User: The target is a lipoyl-binding domain-containing protein from Roseobacteraceae.

Target sequence: MQTKRSQKAGGFTAMKEHVYITGTGERVRERGGLVEVGLSPEAQVALGDLLHFQSLKVGDRVKEGDRLFVVEGNLTAAEFYSPVDGYIDSVTGDPKISDWLVTLKPREM

Starting minibinder: MRPRLKIYEVEEDDDTITYVVDVGPNYILIFRVRRGDGPTELYLKRRDHDLFPRFRFRNLEQAIEVAYRLAEFLQ

Advisor: All structures and binding outcomes here are computed, and none has been tested by experiment.

User: What does glutamine in place of the binder's Phe55 do?

Advisor: Phe55, on strand 5, rests against target Ala43, Ala46, Thr76 and Ala78. The mutant is a poorer predicted binder. It has no reliable pose, but a polar amide probably suits this largely nonpolar patch less well.

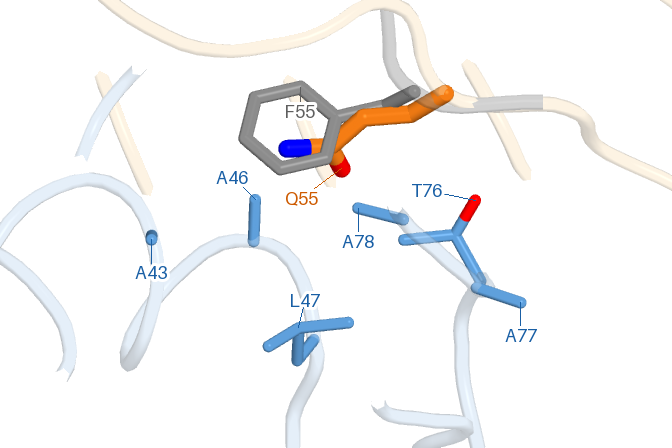
Glutamine (orange) in place of Phe55 (gray), with target Ala43, Ala46, Thr76 and Ala78 (blue). Each close-up shows one of several predicted models, with close polar atoms joined by dashes; a bond that most other predictions lack is treated as absent in the text.

User: And alanine in place of Phe52?

Advisor: This loop residue grazes target Thr22, Gly23 and Thr24. The mutant comes out ahead in the prediction and becomes the baseline. Alanine still brushes Gly23 and Thr24, while binder Leu51 now meets Thr24, perhaps because the loop settles closer without the ring.

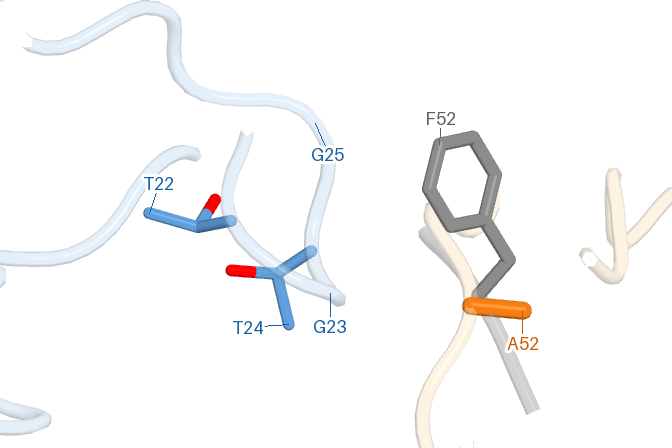
Alanine in place of Phe52, beside target Thr22 to Gly25.

User: What about methionine in place of Leu70?

Advisor: Leu70, on the binder's helix, sits against target Glu42, Val45 and Ala46. The mutation is computed to be highly unfavorable. The mutant's position on the target is uncertain, though leucine's compact, branched shape may fit better between the helices.

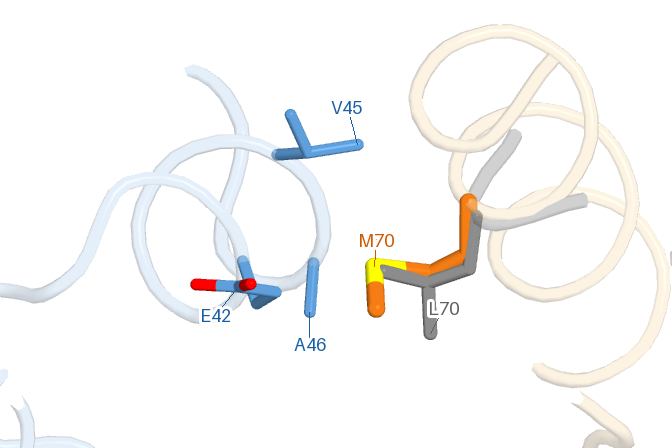
Methionine in place of Leu70, with target Glu42, Val45 and Ala46.

User: Isoleucine in place of Arg69?

Advisor: This helix residue lies against target Leu75. The mutant comes out far behind in the prediction, without a dependable pose. Isoleucine may lack the reach of arginine's long side chain.

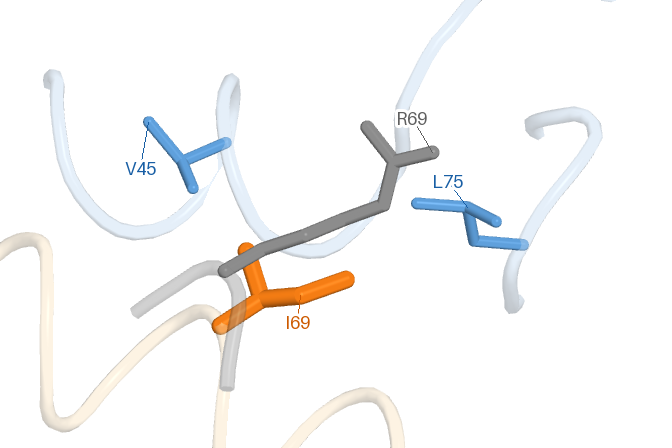
Isoleucine in place of Arg69, with target Val45 and Leu75.

User: How about histidine in place of Pro53, with tryptophan in place of Arg54?

Advisor: On strand 5, Pro53 contacts target Thr24 and Gly25, while Arg54 skims Ala77, Ala78 and Tyr81. The pair makes a much poorer predicted binder. No clear pose emerges, and either new ring could be crowding the strand.

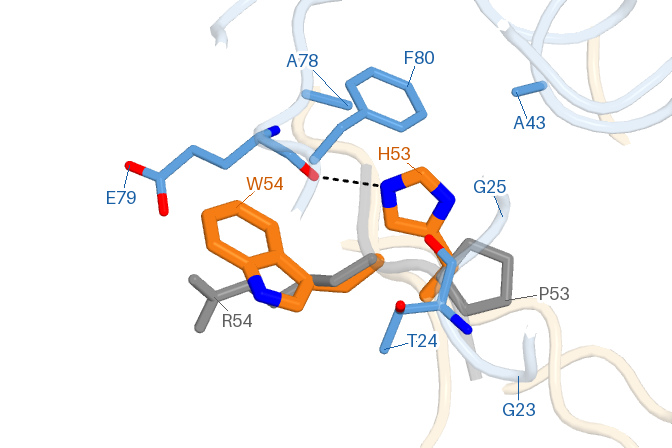
Histidine and tryptophan in place of Pro53 and Arg54, with target Gly23 to Gly25 and Ala78 to Phe80.

User: Leucine in place of Phe55?

Advisor: The ring covers target Ala43, Ala46, Thr76 and Ala78. Leucine is computed to be strongly unfavorable, and its placement is uncertain. Since glutamine also loses, the patch seems to need phenylalanine's size and flat shape as well as its hydrophobicity.

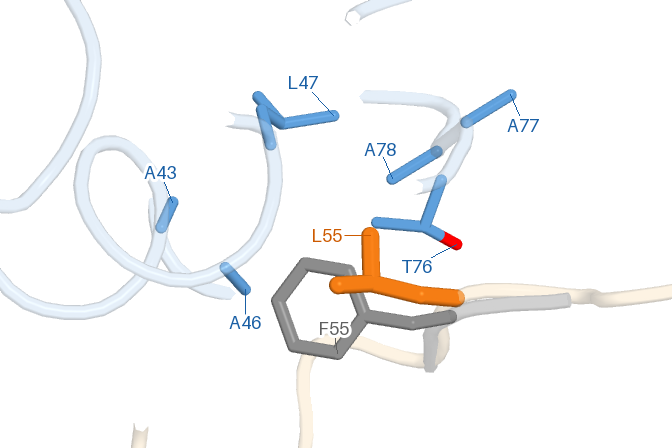
Leucine in place of Phe55, overlaid on the earlier pose, with target Ala43, Ala46, Thr76 and Ala78.

User: What does tyrosine in place of Phe73 do?

Advisor: From the helix, Phe73 touches target Pro41, Glu42 and Val45. The mutant comes out behind in the prediction. Tyrosine keeps those contacts, while binder Leu51 loses target Thr24. The local contacts do not explain the drop.

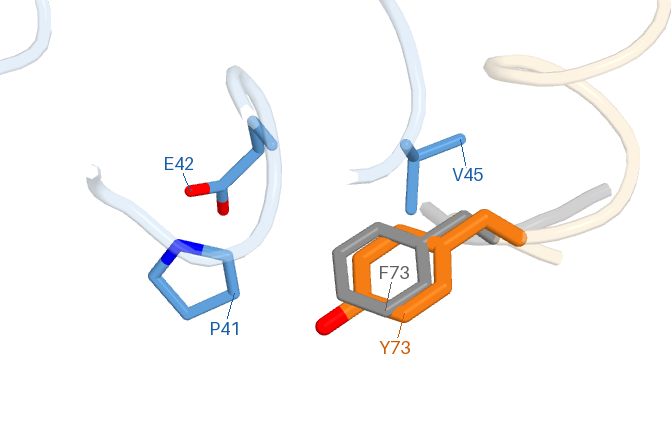
Tyrosine in place of Phe73, with target Pro41, Glu42 and Val45.

User: And lysine in place of Arg56?

Advisor: The backbone of this strand 5 residue hydrogen-bonds to target Thr76 and Ala77. The mutant is a better predicted binder and is carried forward. Those bonds persist, binder His49 now meets target Gly23, and binder Arg54 forms a salt bridge with target Glu79. The benefit may therefore be indirect.

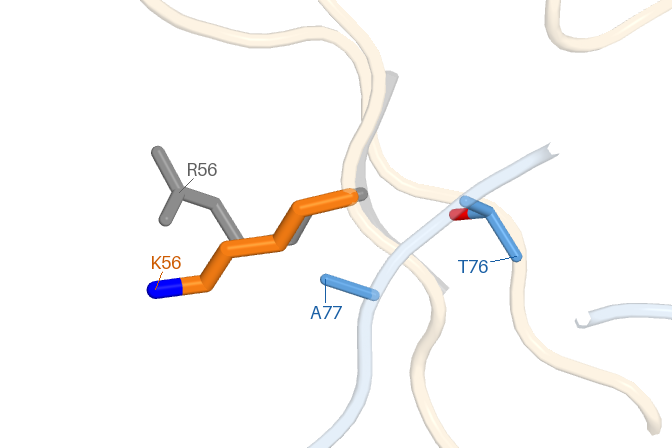
Lysine in place of Arg56, beside target Thr76 and Ala77.

User: Lysine in place of Tyr27, plus leucine in place of His49?

Advisor: Tyr27, on strand 3, hydrogen-bonds to target Glu42, and His49, in a loop, rests on Gly23. Together the mutations are computed to be very unfavorable. With no trustworthy pose, disruption of either contact is a possible cause.

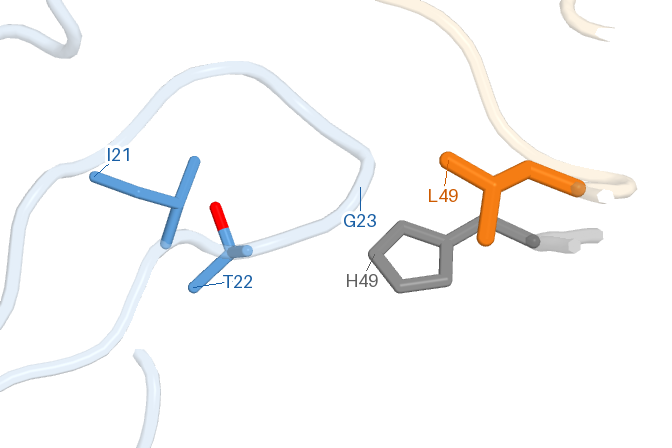
Leucine in place of His49, with target Ile21 to Gly23.

User: What about arginine in place of His49?

Advisor: Histidine lies against target Gly23. This mutant falls far behind in the prediction and has no well-defined pose. A compact ring may suit that exposed backbone better than a long, charged chain.

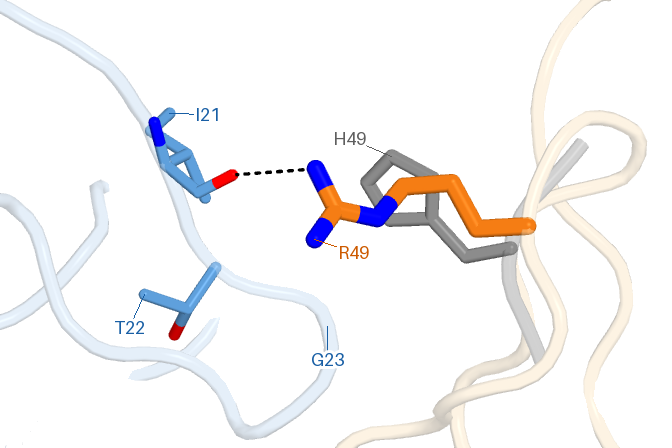
Arginine in place of His49, with target Ile21 to Gly23.

User: Asparagine in place of Gly24, with methionine in place of Pro53?

Advisor: Binder Gly24, on strand 2, has no consistent contact, while Pro53 touches target Thr24 and Gly25. The pair is computed to be favorable and joins the baseline. Asn24 stays off the interface. Met53 keeps proline's contacts, reaches target Glu42 and makes a backbone hydrogen bond to Gly23, which binder Ala52 gives up. Binder Arg69 gains a hydrogen bond to the target's Val45 backbone, and binder Leu74 loses its packing against Glu42. Methionine's reach and backbone NH, which proline lacks, may help, though neither mutation is tested alone.

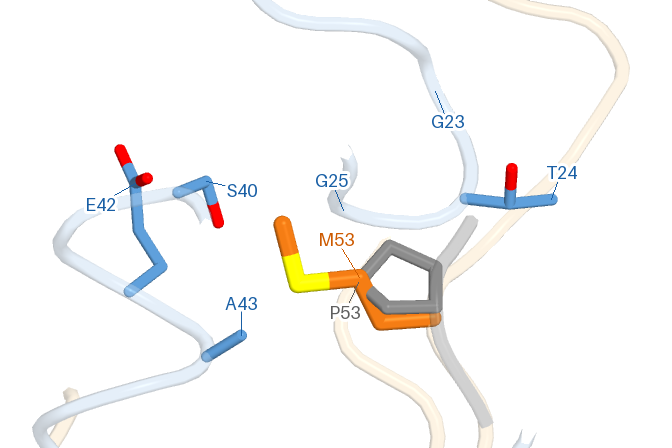
Methionine in place of Pro53, with target Gly23, Thr24, Gly25 and Glu42.

User: On this baseline, what does tyrosine in place of Phe73 do?

Advisor: Phe73 still meets target Pro41, Glu42 and Val45. The mutant comes out about level in the prediction, so phenylalanine stays. The contacts are unchanged, suggesting that the hydroxyl adds nothing useful.

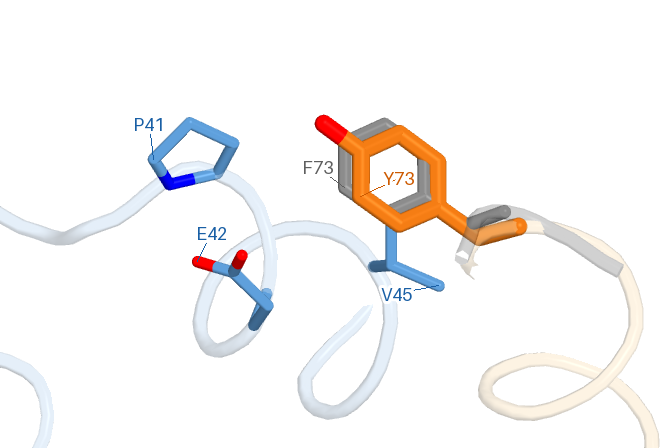
Tyrosine in place of Phe73, beside target Pro41, Glu42 and Val45.

User: How about arginine in place of Ala52, glycine in place of Arg54, tryptophan in place of Val66 and proline in place of Arg69?

Advisor: Ala52 brushes target Gly23 and Thr24, and Arg54 here only grazes Ala77 to Glu79 and Tyr81. On the helix, Val66 contacts target Ala46 and Leu75, while Arg69 engages Val45 and Leu75. This is a far poorer predicted binder, with no reliable placement. Proline may disrupt the helix and tryptophan may crowd it, but the effects cannot be separated.

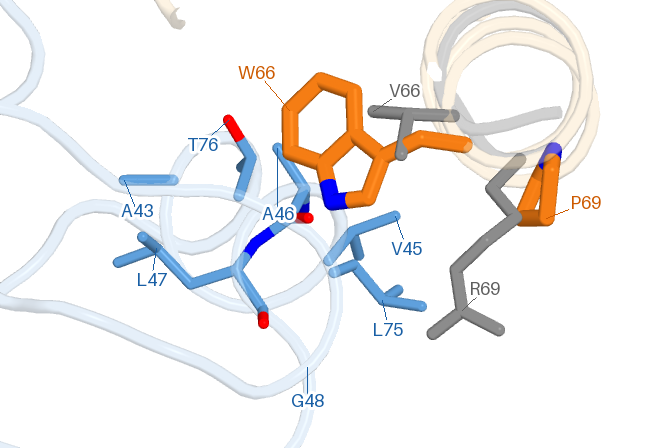
Tryptophan and proline in place of Val66 and Arg69, overlaid on the earlier pose, with target Val45, Ala46 and Leu75.

User: Valine in place of Tyr8, glutamate in place of Asp13, isoleucine in place of Val20 and serine in place of Leu51?

Advisor: The first three, on strands 1 and 2, make no lasting target contact, and loop residue Leu51 leans on target Thr24. The mutant comes out ahead in the prediction, and all four mutations are kept. Ser51 only skims target Gly23 and Thr24, so the contacts leave the gain unexplained.

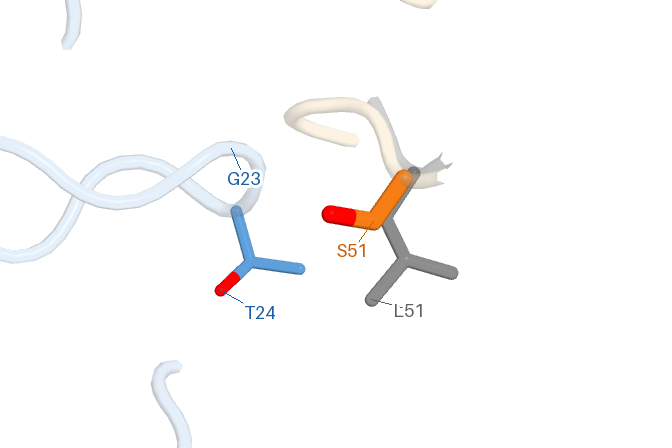
Serine in place of Leu51, with target Gly23 and Thr24.

User: And glutamine in place of Leu44, isoleucine in place of Arg69, arginine in place of Phe73 and asparagine in place of Leu74?

Advisor: Leu44, on strand 4, presses against target Glu42, which the helix's Leu74 grazes. Arg69 engages target Val45 and Leu75, and Phe73 covers Pro41, Glu42 and Val45. The set is computed to be strongly unfavorable. Gln44 hardly reaches Glu42, Ile69 touches only Val45 without the hydrogen bond, Arg73 loses Val45, and Asn74 has no stable contact. Binder Met53 gains target Ala43, but binder Tyr27, Phe55 and Leu70 lose their links to Glu42, Ala43 and Val45, respectively. Packing around the target helix probably loosens overall.

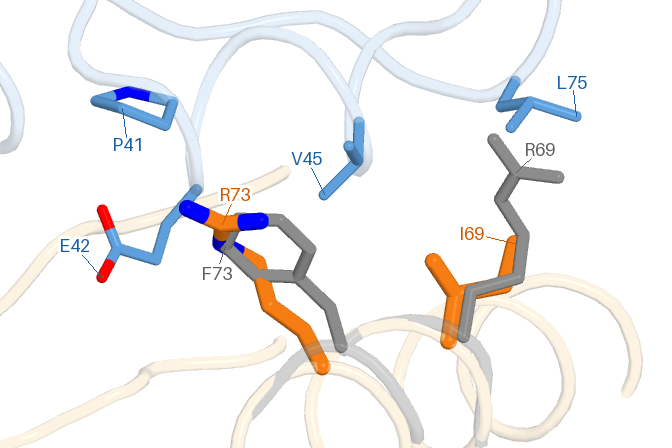
Arginine and isoleucine in place of Phe73 and Arg69, with target Pro41, Glu42, Val45 and Leu75.

User: What about phenylalanine in place of Tyr27, histidine in place of Phe57, lysine in place of Leu70 and leucine in place of Phe73?

Advisor: Tyr27 hydrogen-bonds to target Glu42, and Phe57, on strand 5, rests on target Thr76. Leu70 meets target Glu42, Val45 and Ala46, while Phe73 covers Pro41, Glu42 and Val45. The mutant comes out far behind in the prediction, with no settled pose. Phe27 lacks the hydroxyl for that hydrogen bond, and Lys70 would bring a charge beside nonpolar Val45 and Ala46. Both may contribute, but no single mutation can be blamed.

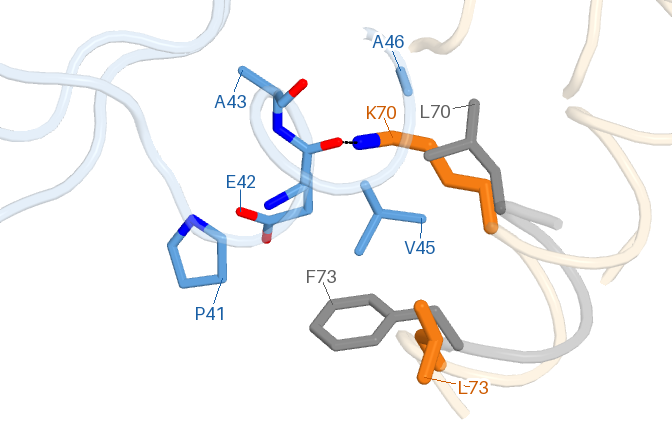
Lysine and leucine in place of Leu70 and Phe73, with target Pro41, Glu42, Val45 and Ala46.

User: Which design is best overall?

Advisor: The baseline carrying Val8, Glu13, Ile20, Asn24, Ser51, Ala52, Met53 and Lys56. It is a far better predicted binder than the start, with a confidently modeled interface.

Its sequence: MRPRLKIVEVEEEDDTITYIVDVNPNYILIFRVRRGDGPTELYLKRRDHDSAMRFKFRNLEQAIEVAYRLAEFLQ

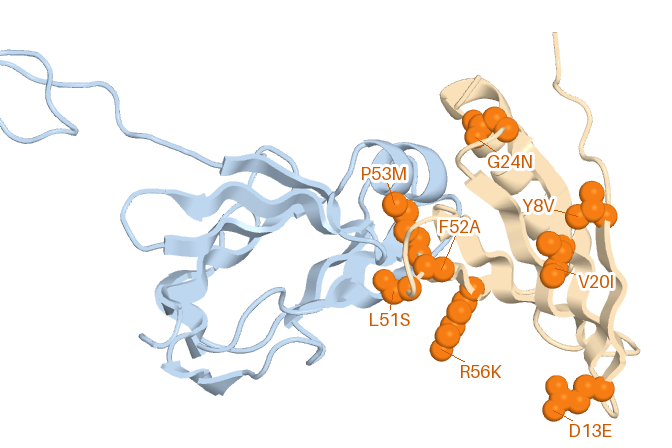
The final complex, with the target pale blue, the binder pale orange and side chains that differ from the start as orange spheres.

User: What does this target want from a binder?

Advisor: The predictions favor closely fitting nonpolar side chains against the target's Pro41 to Ala46 helix and Leu75 to Ala78 stretch. On the binder, that means phenylalanine at 55, leucine at 70 and an aromatic ring, preferably phenylalanine, at 73, supported by Leu44, Phe57 and Val66, which are never varied alone.

They also favor a binder strand anchored by backbone hydrogen bonds, from Met53 to target Gly23 and from Lys56 to target Thr76 and Ala77. Nearby, a small residue at 52, histidine at 49 and a long arginine at 69 are preferred. Binder Tyr27 and Arg54 provide polar partners for target Glu42 and Glu79, though their individual worth is unknown.

The predictions argue against glutamine or leucine at 55, methionine at 70, isoleucine at 69 and arginine at 49. They also disfavor combinations that put aromatic rings at 53 and 54, proline in the helix, or charged residues on its nonpolar face.